The target is the protein component of bacterial ribonuclease P.

Target sequence: MAQQLDNAENTRASLNTFKADLQTLTKRQDFILASRGLKHSCETMIVQINQNDLGIIRVGFTCSKKVGNAVVRNRAKRRLRAIAREALPNLGRAGFDYVLIGRYGSTVSSEFKTLKNDFISALEALHLKSTGEA

Starting minibinder sequence: MVNFDNVENMSEEELLELGEEIGVDAPKYYEEAGEIAGPDATKDLVAIFILGDAFRAEKLQGNLYTKEQLKEMDRLLTILYKIEFPDVE

Structure prediction before any mutation:
Amino acid sequence: MAQQLDNAENTRASLNTFKADLQTLTKRQDFILASRGLKHSCETMIVQINQNDLGIIRVGFTCSKKVGNAVVRNRAKRRLRAIAREALPNLGRAGFDYVLIGRYGSTVSSEFKTLKNDFISALEALHLKSTGEA
Amino acid sequence: MVNFDNVENMSEEELLELGEEIGVDAPKYYEEAGEIAGPDATKDLVAIFILGDAFRAEKLQGNLYTKEQLKEMDRLLTILYKIEFPDVE
Repeated sequence: MAQQLDNAENTRASLNTFKADLQTLTKRQDFILASRGLKHSCETMIVQINQNDLGIIRVGFTCSKKVGNAVVRNRAKRRLRAIAREALPNLGRAGFDYVLIGRYGSTVSSEFKTLKNDFISALEALHLKSTGEA
Repeated sequence: MVNFDNVENMSEEELLELGEEIGVDAPKYYEEAGEIAGPDATKDLVAIFILGDAFRAEKLQGNLYTKEQLKEMDRLLTILYKIEFPDVE
């Protein structure tokens, strides 16, 4: 913990300066490309990741039409967006697209903390799997 | 020879057979679809997952599918995704 480098404050300042840009996926094609990547299922969401060539973090949110009407789906997406905005600045990796898929019932009904913990767990599992043990 | 033609019109049985042909656990995807979409999971969502796994396998191993098959898989995945996820931003 305290054993960060002597220039930890410069490193932290540099990391804050070079913290990956966070953009929202806007094109269906990008969501489809993420569906070809790695996937992790949690109680409250499904998370997909795919590498991009942009050097930034992008994130998308979607729900199947069967999750509910537009009001229900938009509520689910808002909750997913909120936890992603809290987690990805520190835990996301530049060069990855992330898609969070809302689930029937649980995405809307679960506590915010549960959604966030599920997302963090998914990120840990997916990032480990994606490195291929370098 | 694996045939992806008319995936959007395949029955549940046909999708299960397709999964077996390409080494995808289609029954698992019917379970996951139910978790995503609720008790009335759609075969379109299962097809999306099957196609996604087929693309992942091709990326990992290569030479599993012809260029024509990959183009048809991409077309079908695009169509099915639009139907199943109408609100994609």

All structures and effects on binding described here are computed predictions, not laboratory measurements.

## Variant 1: F85V

The binder's Phe85, in the loop after helix 4, rests against the target's Thr62, Cys63 and Ser64. With F85V in place, the binder is predicted to bind less well. Valine keeps only the Thr62 contact, although its backbone gains a hydrogen bond to the target's Arg28. It probably covers too little of this surface, and Phe85 stays.

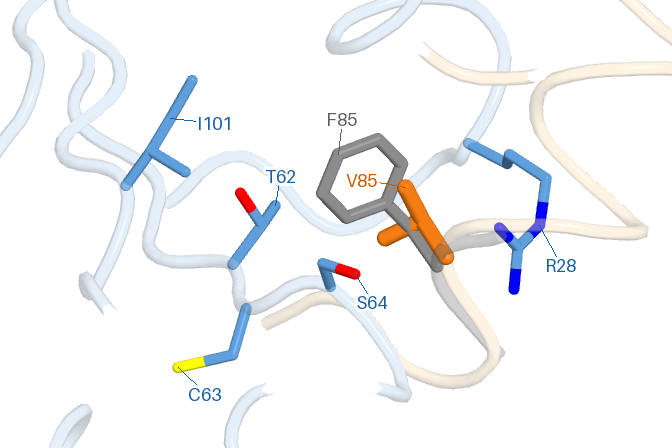
F85V, with the old side chain in gray, the new one in orange, and target residues Arg28, Thr62, Cys63, Ser64 and Ile101 in blue. Each close-up shows one of several predicted models, with close polar atoms joined by dashes; the discussion ignores those that don't recur across predictions.

## Variant 2: V88E

Further along that binder loop, Val88 lies against the target's Arg28 and Phe31. The prediction places V88E far below the parent sequence. No reliable bound arrangement emerges, so the new contacts are unknown, but a charged group may be poorly suited to the nonpolar ring of Phe31. Valine is kept.

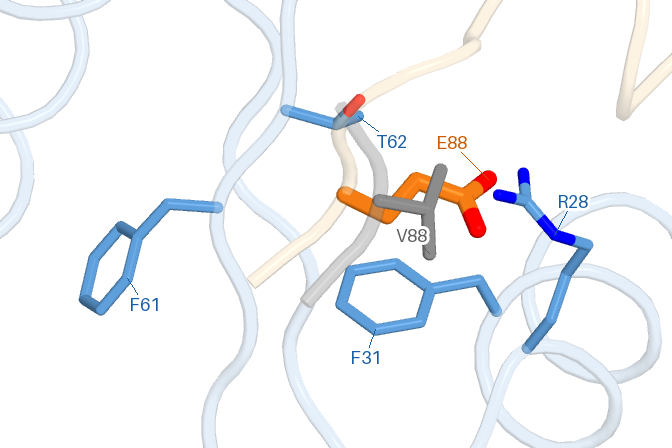
V88E beside target residues Arg28, Phe31, Phe61 and Thr62.

## Variant 3: P27A

Pro27, in binder helix 2, has no lasting contact with the target. The computed effect of P27A on binding is about neutral. Alanine makes no such contact either, and a new one between the binder's Asp87 and the target's Lys77 brings no evident benefit. The mutation is not carried forward.

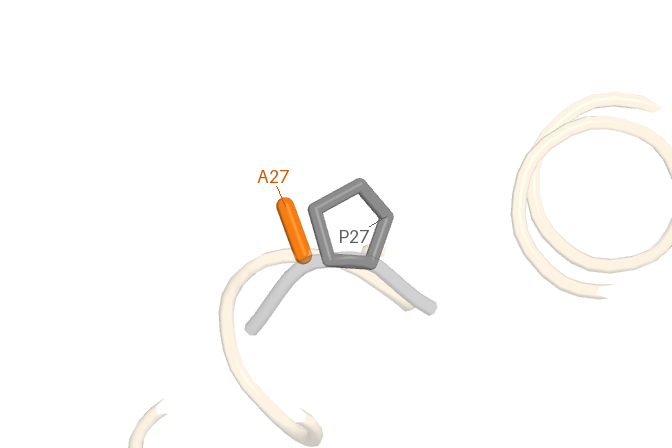
P27A, with no target residue near enough to draw.

## Variant 4: V88D

This mutation puts a short acidic side chain where the binder's Val88 meets the target's Arg28 and Phe31. The modelled grip of the V88D variant loosens. Its placement on the target is uncertain, but as with glutamate, the loss of nonpolar packing is a likely cause. Val88 stays.

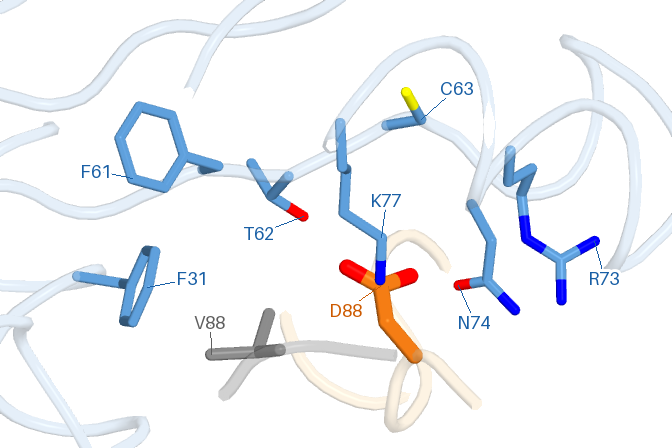
V88D laid onto the parent's pose, near target residues including Phe31, Thr62, Arg73 and Lys77.

## Variant 5: G34A

Gly34 sits in binder helix 2 without consistently touching the target. After G34A, the predicted affinity is about the same. Alanine generally suits a helix better than glycine, but its methyl group finds no steady partner on the target. The parent sequence is unchanged.

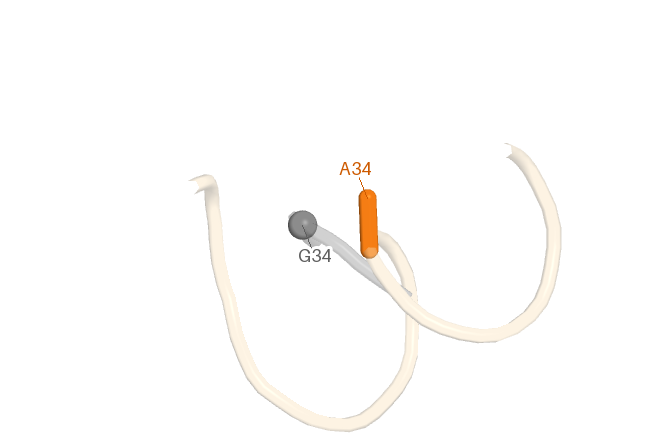
G34A, with no target residue within drawing distance.

## Variant 6: K82E

Lys82, in binder helix 4, lies against the target's Arg28. Swapping in K82E is expected to give a stronger binder, and this variant becomes the parent sequence. Glu82 still touches Arg28. The binder's Tyr81 gains the target's Ser35, and its Pro86 and Asp87 form backbone hydrogen bonds to the target's Arg28 and Thr62, while its Thr42 leaves the target's Lys66. The gain may reflect these surrounding adjustments, so it need not mean that the position prefers an acid.

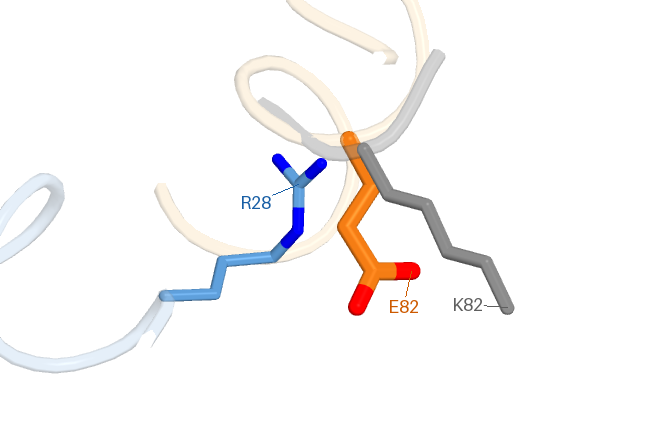
K82E beside the target's Arg28.

## Variant 7: F55V

Phe55, in binder helix 3, leans on the target's Arg36. With F55V in place, predicted binding is weaker. Valine has no steady target contact, and although the binder's Arg56 now touches Arg36, its Glu35 loses a salt bridge to the target's Arg103. A broad ring probably reaches the arginine where a short, branched side chain cannot. Phe55 is retained.

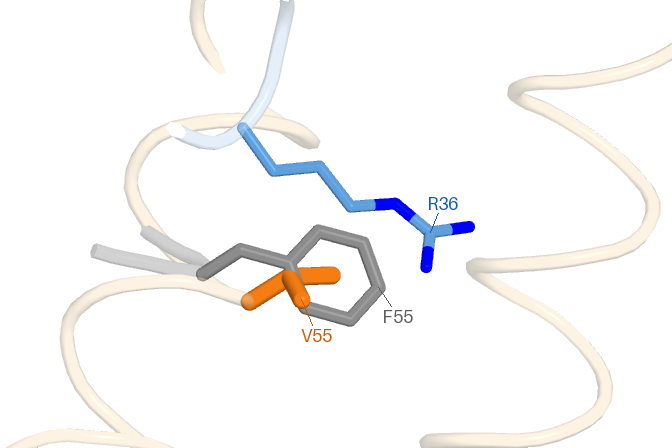
F55V beside the target's Arg36.

## Variant 8: Y81S

Tyr81, in binder helix 4, nestles against Phe31, Ile32 and Ser35 on a target helix. Modelling puts Y81S far below the parent sequence. The variant has no dependable bound pose, plausibly because small, polar serine leaves a largely hydrophobic patch uncovered. Tyrosine stays.

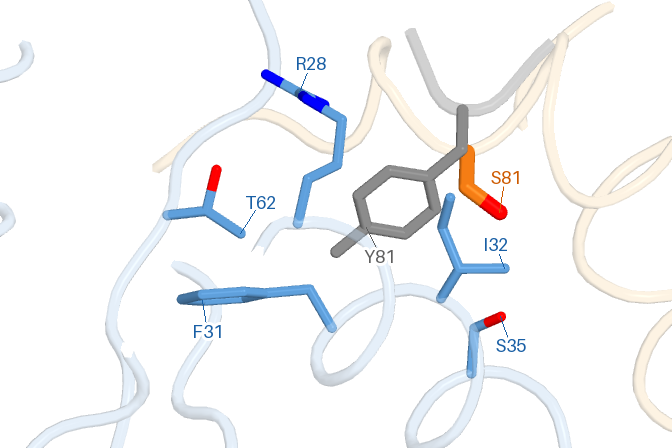
Y81S laid onto the parent's pose, with target residues Arg28, Phe31, Ile32, Ser35 and Thr62.

## Variant 9: T78M

One turn earlier in binder helix 4, Thr78 touches the target's Ile32. The predicted effect of T78M is roughly neutral. Methionine keeps that contact, while the binder's Glu82 gains a salt bridge to the target's Arg28 and its Tyr81 loses the target's Ser35. Either side chain seems to offer Ile32 enough nonpolar surface, and threonine is kept.

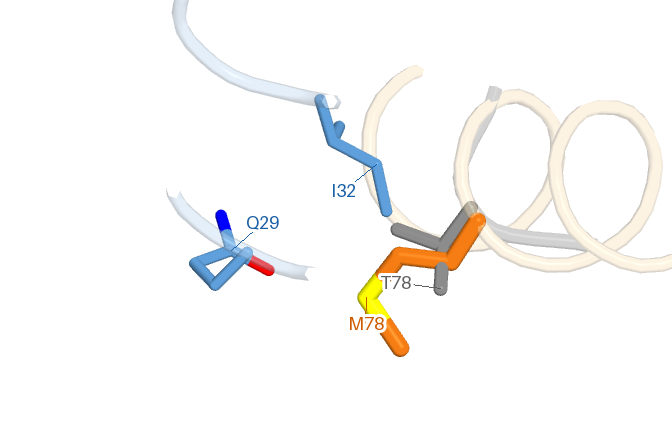
T78M near target residues Gln29 and Ile32.

## Variant 10: F55Y

Here a hydroxyl is added to the binder's Phe55, the ring resting on the target's Arg36. The computed grip of the F55Y variant is essentially unchanged. Tyrosine makes the same contact, which suggests, alongside the valine result, that the ring is what matters. The parent sequence keeps phenylalanine.

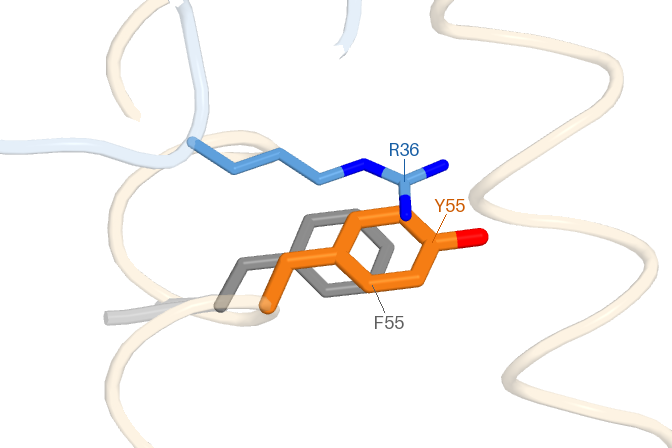
F55Y beside the target's Arg36.

## Variant 11: D25N

Asp25 lies in a binder loop and has no persistent target contact. After D25N, the predicted affinity is higher, and the mutation joins K82E in the parent sequence. Asparagine does not engage the target either, and the binder's Glu89 loses contact with the target's Lys77. The contacts do not explain this gain.

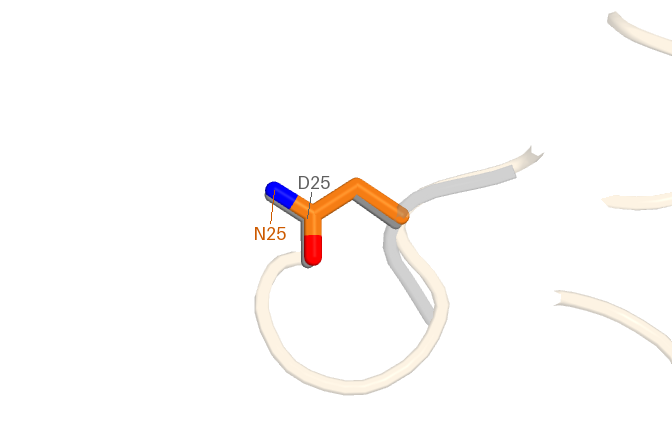
D25N, with no target residue close enough to show.

## Variant 12: V88E

Glutamate again replaces the binder's Val88, which still touches the target's Arg28 and Phe31 in the D25N+K82E parent. Swapping in V88E is predicted to leave a weaker binder. This time the contacts can be read: Glu88 touches the target's Arg28, Phe31 and Thr62 and forms a salt bridge with Arg28. That pairing apparently fails to repay the cost of putting a charge against a nonpolar surface. Valine remains.

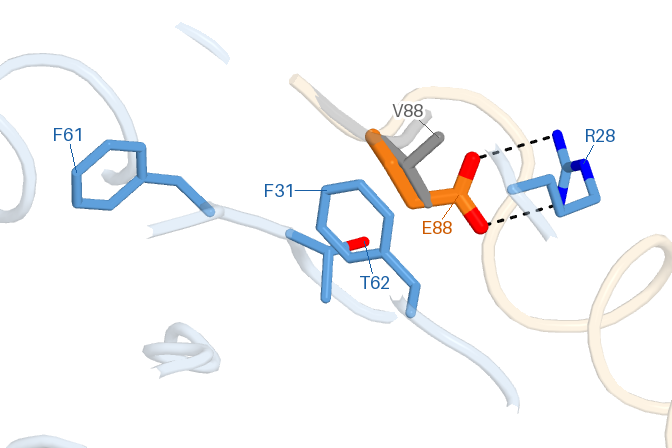
V88E among target residues Arg28, Phe31, Phe61 and Thr62.

## Variant 13: Y81Q

In the current parent, the binder's Tyr81 covers the target's Phe31 and Ile32. With Y81Q in place, the binder is expected to bind far worse, and its position on the target becomes uncertain. Glutamine is longer than serine but also polar, so both results point to a need for a large hydrophobic face. Tyr81 is kept.

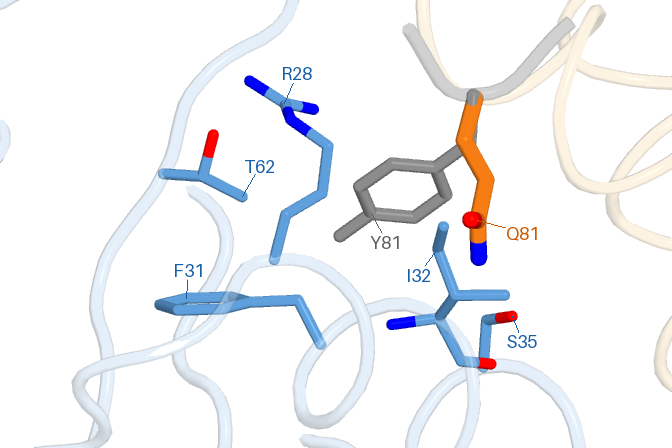
Y81Q laid onto the parent's pose, with target residues Arg28, Phe31, Ile32, Ser35 and Thr62.

## Variant 14: D53W

Asp53, in binder helix 3, forms a salt bridge with the target's Lys39. The prediction ranks D53W far below the parent sequence, with no trustworthy pose. Tryptophan removes the charge pair and adds considerable bulk, and either could be responsible. Aspartate stays.

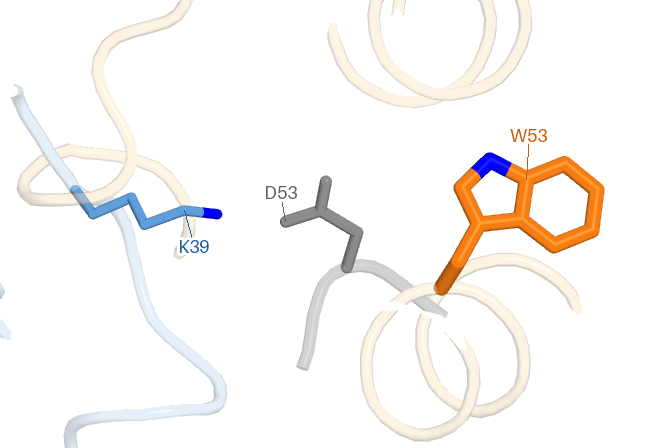
D53W laid onto the parent's pose, beside the target's Lys39.

## Variant 15: E82K

The binder's Glu82 now both touches the target's Arg28 and forms a salt bridge with it, and this mutation restores the original lysine. The computed effect of E82K on binding is positive, so the new parent sequence carries only D25N.

Lys82 lies against Arg28 despite their like charges. The binder's Tyr81 and Phe49 gain contacts with the target's Arg28 and Ile101, and its Asp40 gains a backbone hydrogen bond to the target's Lys66. The binder's Phe85 and Pro86 lose backbone hydrogen bonds to Arg28. Opposite swaps have now each been favored, which local charge cannot explain. The presence of Asn25 or variability in the predictions may be involved.

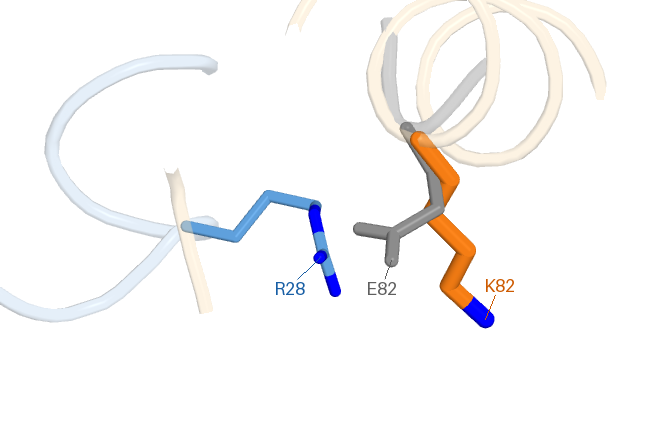
E82K beside the target's Arg28.

## Variant 16: Q61E

Gln61, in binder helix 3, makes no sustained contact with the target. The modelled grip of the Q61E variant tightens, and the parent sequence becomes D25N+Q61E. Glu61 has no steady partner either. Elsewhere, the binder's Ile36 and Ala37 gain backbone hydrogen bonds to the target's Arg103 and its Asp87 settles against the target's Arg73, while its Phe49 leaves the target's Ile101. Added negative charge might suit this basic target at a distance, but that is tentative, since D25N removed such a charge and was also favored.

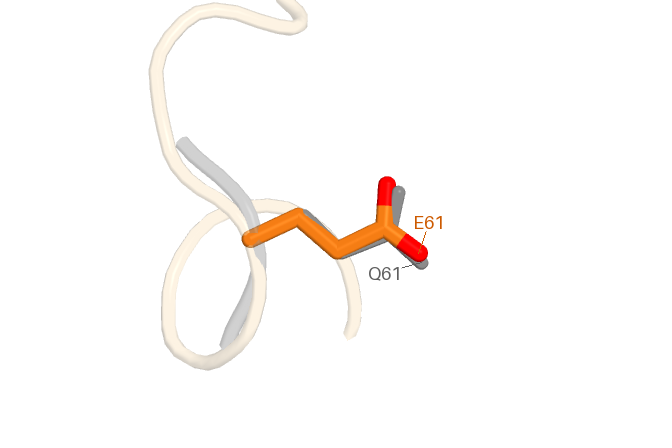
Q61E, with no target residue near enough to draw.

## Variant 17: R56Q

Arg56, in binder helix 3, rests on the target's Leu38. After R56Q, the expected affinity is about the same. Glutamine only grazes the target's Arg36, Gly37 and Leu38, suggesting that the arginine's contact contributes little overall. The mutation is not adopted.

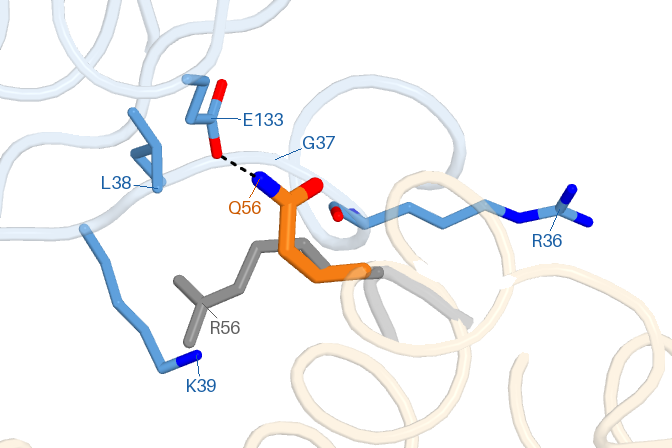
R56Q near target residues Arg36, Gly37, Leu38, Lys39 and Glu133.

## Variant 18: F49S

Phe49, also in binder helix 3, lies across Lys39 and Ile46 in the target's strands. Swapping in F49S is predicted to give a far weaker binder. Serine scarcely reaches Lys39, and the binder's Ile36 loses its hold on the target's Lys39 and Ser41. The ring probably both covers this surface and helps seat Ile36. Phe49 stays.

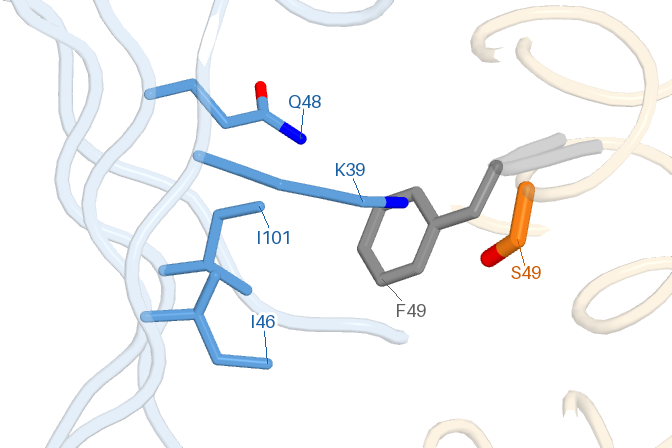
F49S near target residues Lys39, Ile46, Gln48 and Ile101.

## Variant 19: K82D

The binder's restored Lys82 lies against the target's similarly charged Arg28. With K82D in place, predicted binding is far worse, so lysine is kept. Aspartate forms a salt bridge with Arg28 but no longer packs against it, and neither does the binder's Tyr81. The binder's terminal loop gains backbone hydrogen bonds, while its Ile36 loses one to the target's Arg103. Lysine and glutamate both lie against Arg28, so length may matter more here than charge.

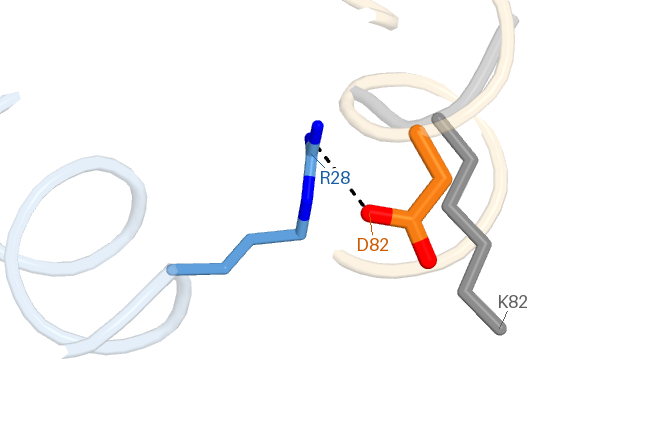
K82D beside the target's Arg28.

## What the target wants from a binder

The best design overall is D25N+Q61E, predicted to bind far better than the starting design, with a confidently modelled interface. Neither mutated residue steadily touches the target, so their benefit is presumably indirect.

Final sequence: MVNFDNVENMSEEELLELGEEIGVNAPKYYEEAGEIAGPDATKDLVAIFILGDAFRAEKLEGNLYTKEQLKEMDRLLTILYKIEFPDVE

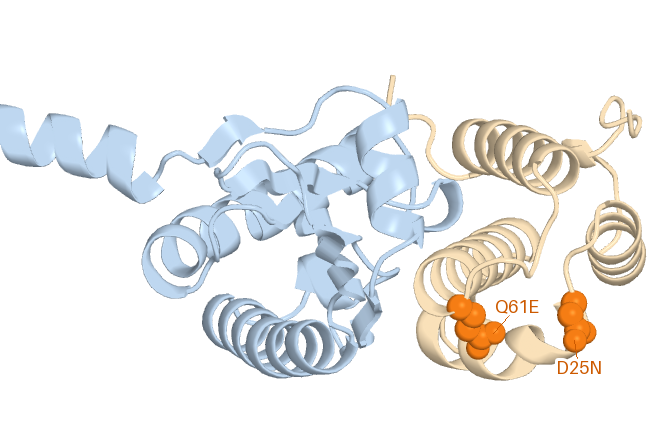
The final complex, with the target in pale blue, the binder in pale orange, and the side chains changed by D25N+Q61E as orange spheres.

The predictions favor aromatic side chains at four binder positions: Tyr81 against the target's Phe31 and Ile32, Phe49 against its Lys39 and Ile46, Phe85 across its Thr62 to Ser64, and phenylalanine or tyrosine at 55 against its Arg36. They also favor nonpolar Val88 beside the target's Phe31, acidic Asp53 paired with its Lys39, and a side chain at binder position 82 long enough to lie against its Arg28. The final model includes salt bridges from the binder's Asp74 to the target's Arg36 and from the binder's Asp87 to the target's Arg73 and Lys77, though no variant tests them. Binder positions 27, 34, 56 and 78 each tolerate the one substitution tried.

The predictions disfavor replacing the binder's contact rings with smaller side chains, especially polar ones at 49 and 81, and placing an acid at 88, tryptophan at 53 or aspartate at 82. Even on a surface this rich in arginine and lysine, they favor preserving close, nonpolar packing over trading it for a new salt bridge.